# Editing a minibinder against an Arabidopsis peptidylprolyl isomerase

Target, a peptidylprolyl isomerase from Arabidopsis: MNNGEKIEAANRKKEEGNLLYKTQKYERAAKKYNKAAECIENGKFEGGDEKQVKALRVSCFLNGAACSLKLKNFLETIVLCSEVLDIEFQNVKALYRRAQSYIEVGDLISAEMDINRALEADPENREVKSLYKAMKLSKAESDRRDAKLYANMFALSKVRTHFP

Starting minibinder, 83 residues: SDEELEKRYKELVEELLKNADTITEDEAAEIFDQMVDIIQDASDETIEKNAQLYMRRVKNRRLRRFILRMFIRFLRNRRRSNS

Predicted starting complex, target first:
Amino acid sequence: MNNGEKIEAANRKKEEGNLLYKTQKYERAAKKYNKAAECIENGKFEGGDEKQVKALRVSCFLNGAACSLKLKNFLETIVLCSEVLDIEFQNVKALYRRAQSYIEVGDLISAEMDINRALEADPENREVKSLYKAMKLSKAESDRRDAKLYANMFALSKVRTHFP
Amino acid sequence: SDEELEKRYKELVEELLKNADTITEDEAAEIFDQMVDIIQDASDETIEKNAQLYMRRVKNRRLRRFILRMFIRFLRNRRRSNS
């Protein structure tokens, strides 16, 4: 297939994914968005086509990430959002969705980094601000659990030294 | 054979969990490489579900983050190789 045919095929598959997404068929939609991205993955695109292909890749990866979030495939969401961020460093949707997924898998350090990058790009974004609050609550609970664990280990050490 | 591979994979996961507080990053990477050798032919969905099950079992946050990053790198490379 030539480059124009690859772009056209990718657009068709993306539109098929959009229809599946609107009817909440997220697994099938995700497969369509992945196939769309594959159509343009290995082509050499120059000039106006390069800009068009970058935009199409970003759209396919973002839509795929939205699907993977619905499916609770948090690692896949991180993967797809990372592909977007390699193209558009400050893409707020990608940062937001990657942060959501980092929270779900318990990487609160990476989640906070993504939230801060998103707020740098869009300081008044209400959804990102809400996610920041949710992340801070999750971090506070994790820190309380760790403090309780350390206290118990310390208490066991004291018992051990007083039981000779 | 598939049963033997699943058993071996579970043994590798248990080794990571058993040594979670003392294992070095190099040692964890070696075990992860053996895990990859077993699962590289599995579906993306199977890999995702197994990775998330591991993440739920790991109490050590440093090891969890390290292995998560290894899984993400593996999946990104897999996507590029399958294109």

The site is mostly helical. Target residues L75, I78, V79 and V105 form a hydrophobic patch, with the backbone of target K72 to E76 along one edge. Acidic target residues lie around it, including E83, D86, D107, D143 and D146. The binder meets this surface with helices 3 and 4.

All structures and changes in binding here come from a model that scores predicted interfaces, and none is measured. Each variant is made from, and compared with, the best design so far, called the reference.

## The acidic patch at target E83 and D86

What does the edit R76→L, in binder helix 4, do to the starting design?

It makes binding far less likely, by the model. Binder R76 lies against target V79 and S82 and forms salt bridges with target E83 and D86. With leucine, the model cannot place the binder reliably. Leucine offers hydrocarbon but no charge, so the lost pairing with the acids is a plausible cause.

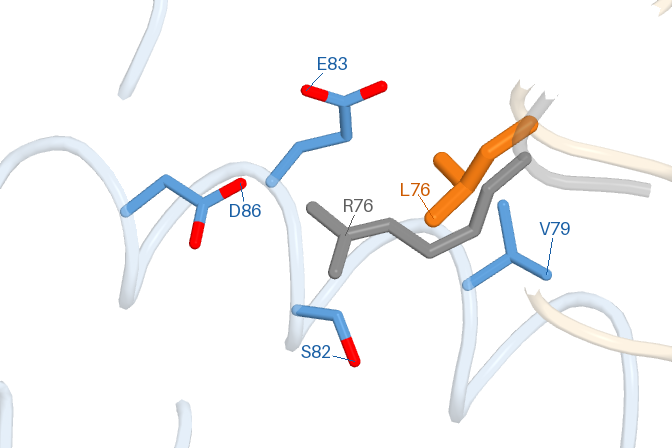
The edit R76→L, with the old side chain in gray, the new one in orange, and target V79, S82, E83 and D86 in blue. The close-ups each come from a single predicted structure, whose polar contacts are dashed; only those that persist from model to model count as bonds in the text.

## The hydrophobic patch and its polar borders

How does a variant fare with both E48→Y in binder helix 3 and L68→I in helix 4?

It is inferior by the score. Binder E48 rests on target N73 and L75 and hydrogen-bonds to the backbone of target F74, L75 and E76, whereas tyrosine only leans on E76. Binder L68 touches target L75, Y102, V105 and D107, while isoleucine keeps just V105.

Elsewhere, binder Q52 gains hydrogen bonds to the target backbone, binder F71 leaves target L75, and binder R79 loses its salt bridge to target E76. This variant alone cannot divide the blame between the edits.

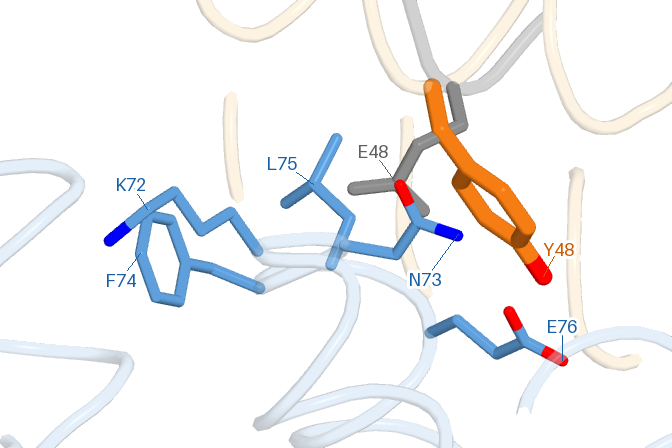
The edit E48→Y beside target K72, N73, F74, L75 and E76.

What follows from Q52→L in binder helix 3?

The variant is much less likely to bind, by the model. Binder Q52 hydrogen-bonds to the backbone of target K72 and touches target F74. Leucine instead meets target L75, I78 and V105, with the binder in a different pose. The glutamine's polar link may help to set where helix 3 sits.

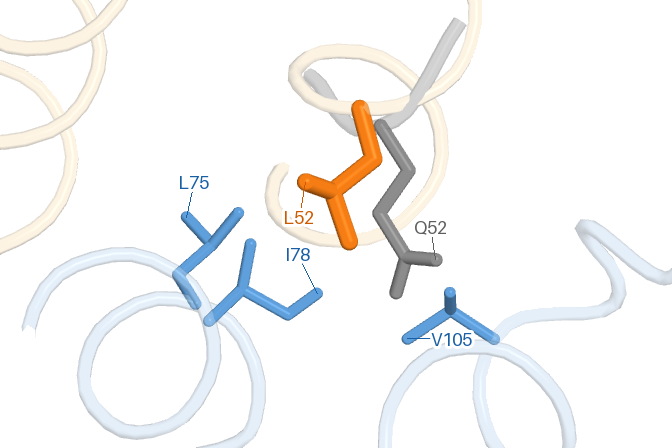
The edit Q52→L near target L75, I78 and V105, with the old binder laid onto the new pose.

Suppose binder helix 4 takes R76→H. What happens?

By the score, this is far inferior. The arginine's salt bridges to target E83 and D86 give way to a complex with no dependable arrangement. Histidine is polar, but short and mostly uncharged at neutral pH. Together with the leucine result, this suggests that the position needs reach and positive charge.

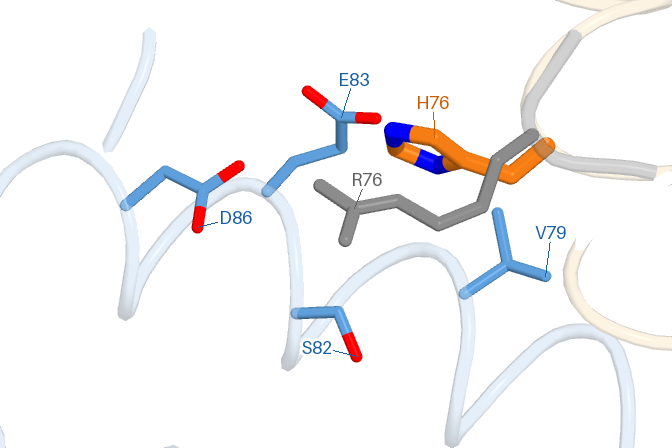
The edit R76→H, laid onto the reference pose, with target V79, S82, E83 and D86.

What is the effect of E48→I in binder helix 3?

Binding becomes far less likely, by the model, which finds no convincing placement for the binder. A glutamate carboxylate can accept hydrogen bonds from backbone NH groups near the start of a helix, as it appears to do at target F74 to E76. Isoleucine cannot, which probably removes an anchor.

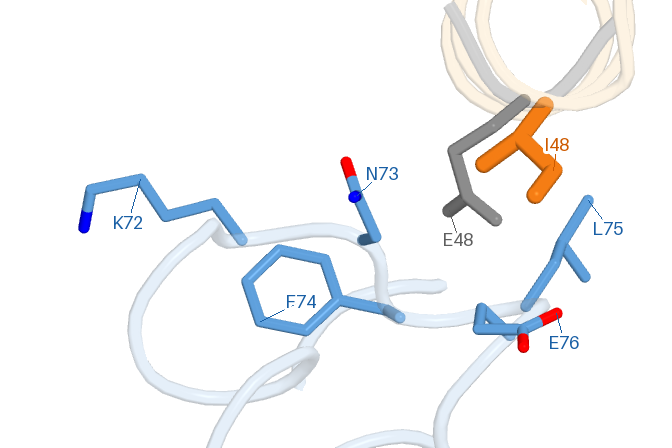
The edit E48→I and the target stretch from K72 to E76.

## The rim at target D107

How does R65→N, in binder helix 4, compare with the reference?

It is far inferior by the score. Binder R65 lies along target D107 and I109 and forms a salt bridge with D107, while the asparagine variant has no trustworthy pose. A short polar side chain may suit this rim poorly, and asparagine is also a weak helix former. The result does not separate these explanations.

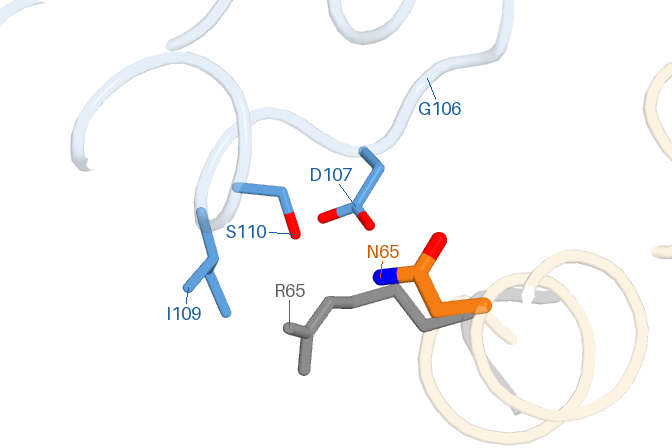
The edit R65→N, overlaid on the reference pose, near target G106, D107, I109 and S110.

And what of R65→E at the same binder position?

This variant too is much less likely to bind, by the model, and its placement is uncertain. Where arginine pairs with target D107, glutamate would bring a like charge, so repulsion is a reasonable inference. The starting design remains the reference.

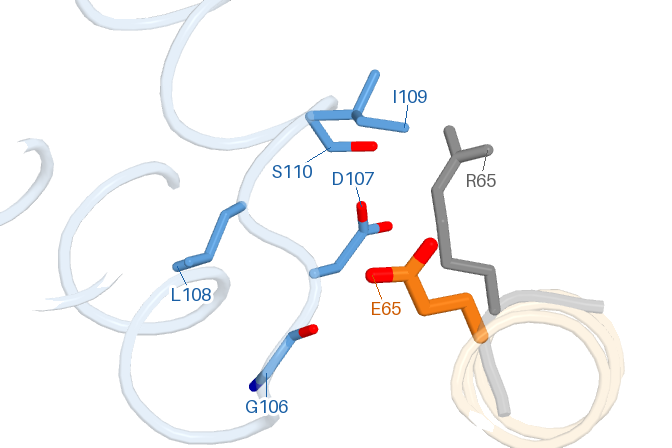
The edit R65→E, overlaid on the reference pose, beside target G106 through S110.

## Around target L75 and V105

What does L68→I in binder helix 4 do on its own?

The variant is superior by the score and becomes the reference. Of the leucine's contacts with target L75, Y102, V105 and D107, isoleucine retains only V105. However, binder M55 now reaches target L75, and binder R64 settles against target G106. The altered shape may let neighboring side chains fit better.

Since L68→I helps alone, E48→Y is the likely liability in the earlier pair.

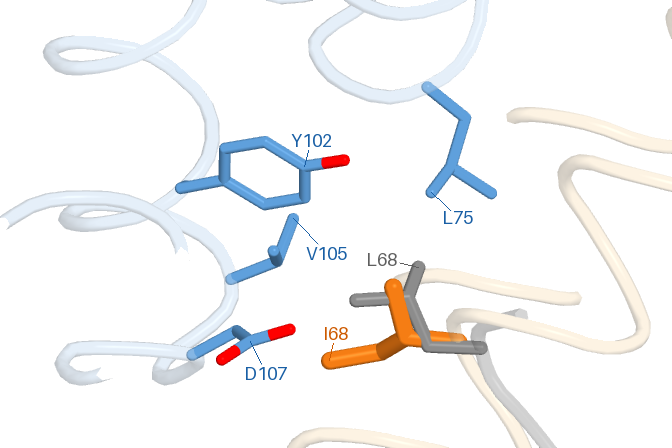
The edit L68→I among target L75, Y102, V105 and D107.

With that isoleucine carried forward, how does I68→V fare?

By the model, it is less likely to bind. Both side chains touch target V105, so the contacts do not explain the difference. Valine is a carbon smaller and may fill the space less well.

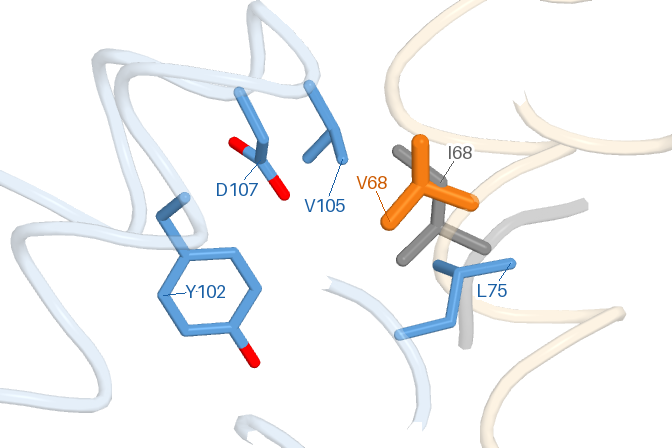
The edit I68→V among target L75, Y102, V105 and D107.

What happens when E48→F in binder helix 3 accompanies I68→R in helix 4?

The pair is far inferior by the score, and no reliable complex emerges. Phenylalanine cannot reproduce the glutamate's hydrogen bonds to the target backbone, and arginine brings a charge where isoleucine meets the nonpolar target V105. Either edit, or both, could be responsible.

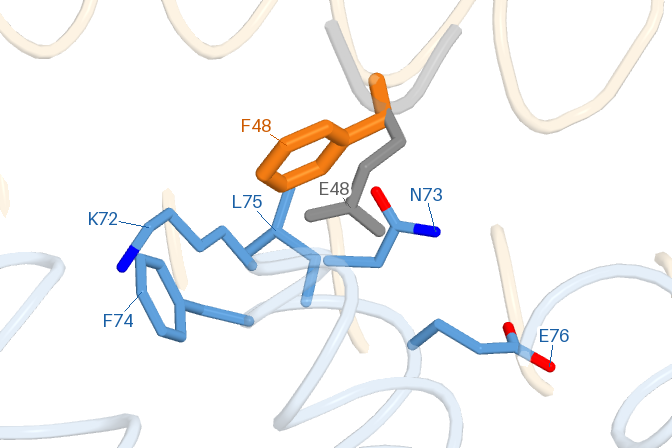
The edit E48→F, laid onto the reference pose, with target K72 through E76.

Where does M55→I, in binder helix 3, leave the design?

It is more likely to bind, by the model, and the edit joins L68→I in the reference. Methionine and isoleucine both rest on target L75, but binder K49 gains a hydrogen bond to target N73, and binder Q52 also comes against target L75. The less flexible, branched side chain may seat helix 3 more firmly.

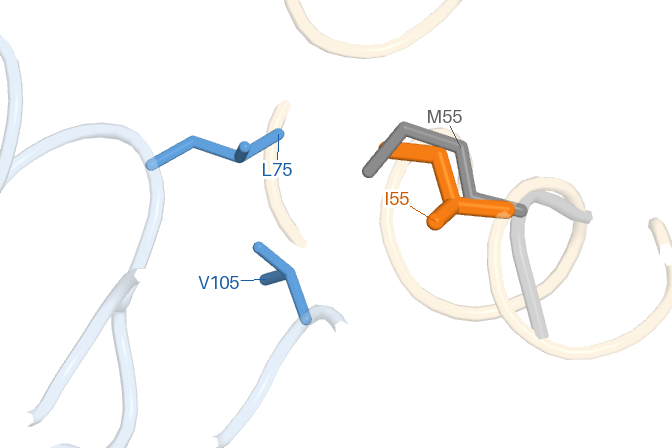
The edit M55→I next to target L75 and V105.

## Binder helix 3 and the tail near target E41

What comes of combining Y54→L in binder helix 3 with S83→A in its terminal loop?

The score rates this variant superior, and both edits enter the reference. Neither tyrosine nor leucine at binder position 54 holds a steady contact with the target. Binder S83 only grazes target E41 and N42, whereas alanine sits against E41. Meanwhile, the contacts of binder K49 with target N73 and binder Q52 with target L75 disappear. The gain could arise at the tail or within the binder's own fold, so neither edit can claim it.

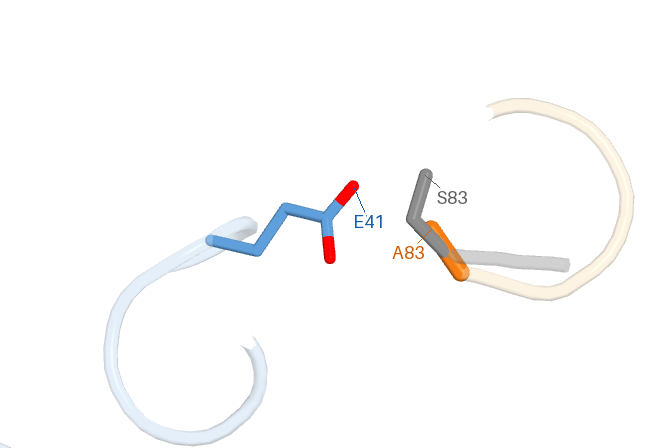
The edit S83→A beside target E41.

How does this reference respond to Q52→V in binder helix 3?

It becomes far less likely to bind, by the model. Valine touches target L75 but gives up the glutamine's hydrogen bond to the backbone of target K72. As with leucine here, a nonpolar contact seems a poor exchange for that bond.

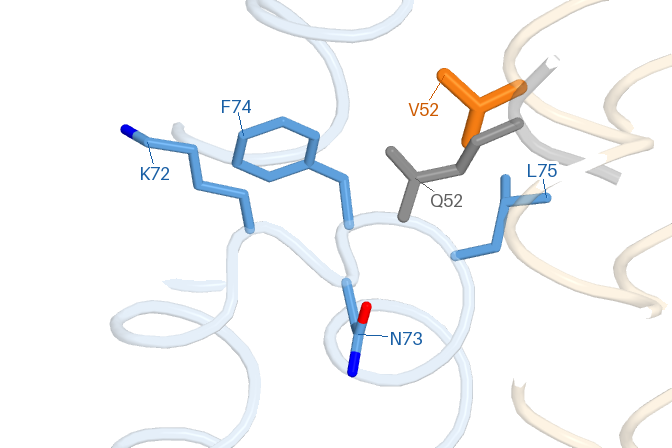
The edit Q52→V with target K72, N73, F74 and L75.

## Target D107, I109 and S110

What does R65→K do in binder helix 4?

Lysine is inferior by the score. It keeps the positive charge, yet only brushes target D107 and S110, without the arginine's salt bridge or its contact with target I109. The binder also shifts: its L53 meets target M153, its R64 hydrogen-bonds to the backbone of target G106, and its R61 loses the salt bridge to target D143. Charge alone apparently does not preserve the arrangement.

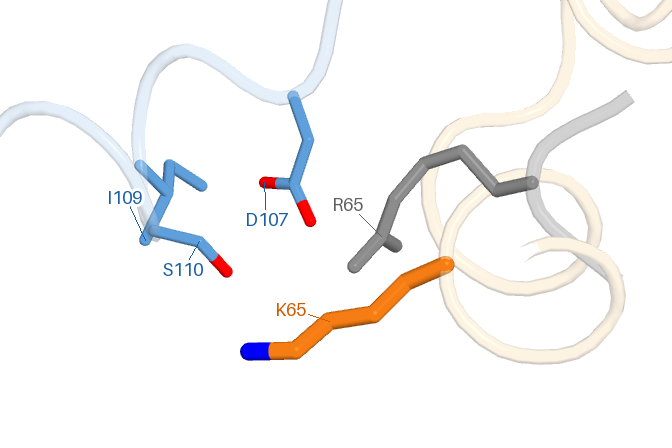
The edit R65→K facing target D107, I109 and S110.

How do R65→G in binder helix 4 and A83→S in the tail fare together?

The variant is about as likely to bind as the reference, by the model, and is not carried forward. Glycine scarcely reaches target D107, and serine trades the alanine's packing on target E41 for a glancing contact with E41 and N42. Binder R80 gains a salt bridge to target D86, which may compensate.

The salt bridge from binder R65 is therefore dispensable in this setting. The other replacements may suffer partly from what their side chains introduce, though the accompanying edit and the differing references leave that uncertain.

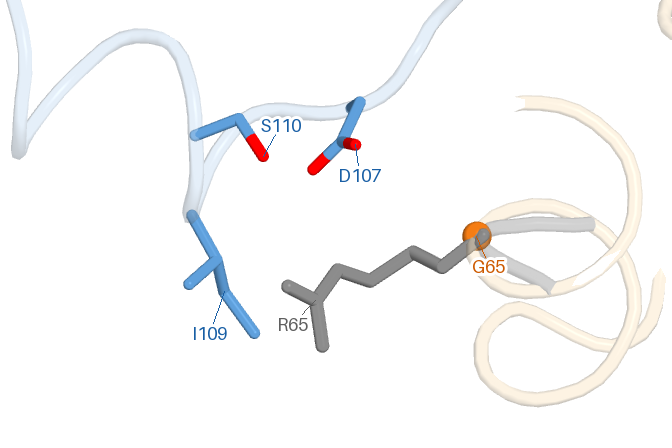
The edit R65→G facing target D107, I109 and S110.

## Target L75 and the adjoining backbone

What is the result of F71→H in binder helix 4?

The score is essentially level, and the reference keeps its phenylalanine. Either ring makes only marginal contact with target L75, which may be why the change in polarity matters so little.

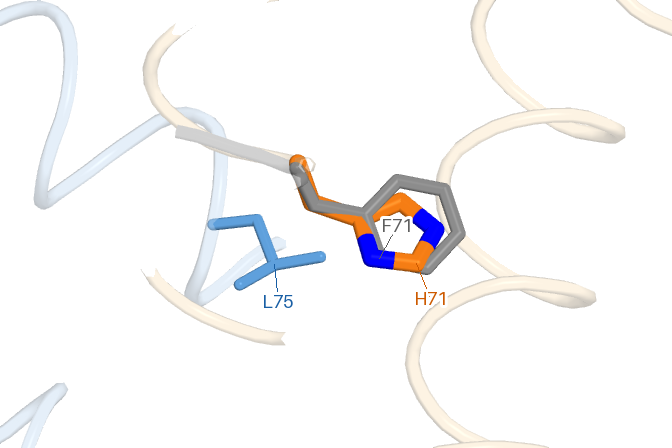
The edit F71→H near target L75.

How does a variant do with Q52→E in binder helix 3 and L75→M in binder helix 4?

It is far inferior by the score. At binder position 52, the backbone hydrogen bond moves from target K72 to F74, and a contact with target L75 appears. At binder position 75, methionine touches target L75 and V79 just as leucine does. Binder R61 gains a hydrogen bond to the backbone of target S142 and binder R80 a salt bridge to target D86, but binder E48 now lies close to the like-charged target E76.

Glutamate lacks glutamine's hydrogen-bond donor and adds negative charge near other acids. That could explain the loss, although a cost from the methionine cannot be excluded.

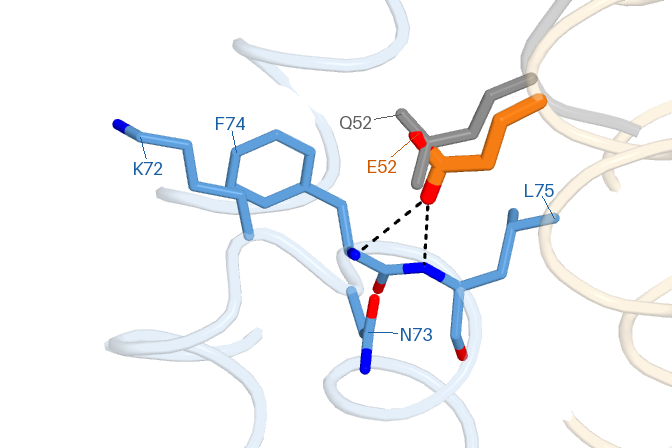
The edit Q52→E with target K72, N73, F74 and L75.

## The whole interface

The best design carries Y54→L, M55→I, L68→I and S83→A. By the model, it is far more likely to bind than the starting design, and its interface is predicted with confidence.

Its sequence: SDEELEKRYKELVEELLKNADTITEDEAAEIFDQMVDIIQDASDETIEKNAQLLIRRVKNRRLRRFIIRMFIRFLRNRRRSNA

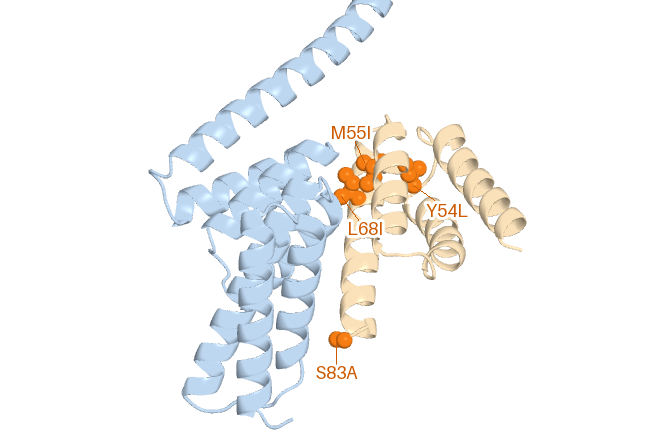
The whole final complex, with the target in pale blue, the binder in pale orange, and the side chains that differ from the start as orange spheres.

The predictions favor aliphatic side chains over the target's hydrophobic patch, supplied by binder I55, I68, I72 and L75. Shape matters here: isoleucine is preferred to methionine at binder position 55, and to both leucine and valine at 68.

Along the backbone of target K72 to E76, they favor the hydrogen bonds of binder E48 and Q52. Toward the target's acids they favor long, positive side chains, most clearly binder R76 against target E83 and D86. Binder R61 and R79 also form salt bridges, though no edit tests them. Arginine is a sound choice at binder position 65, with glycine tolerated alongside A83→S. Binder position 71 accepts histidine, and binder L54 and A83 are supported only as a pair.

In the binder, the predictions argue against nonpolar or aromatic replacements for E48, leucine or valine for Q52, leucine or histidine for R76, and asparagine, glutamate or lysine for R65. Glutamate at 52 and arginine at 68 are also suspect, though each appears only with another edit.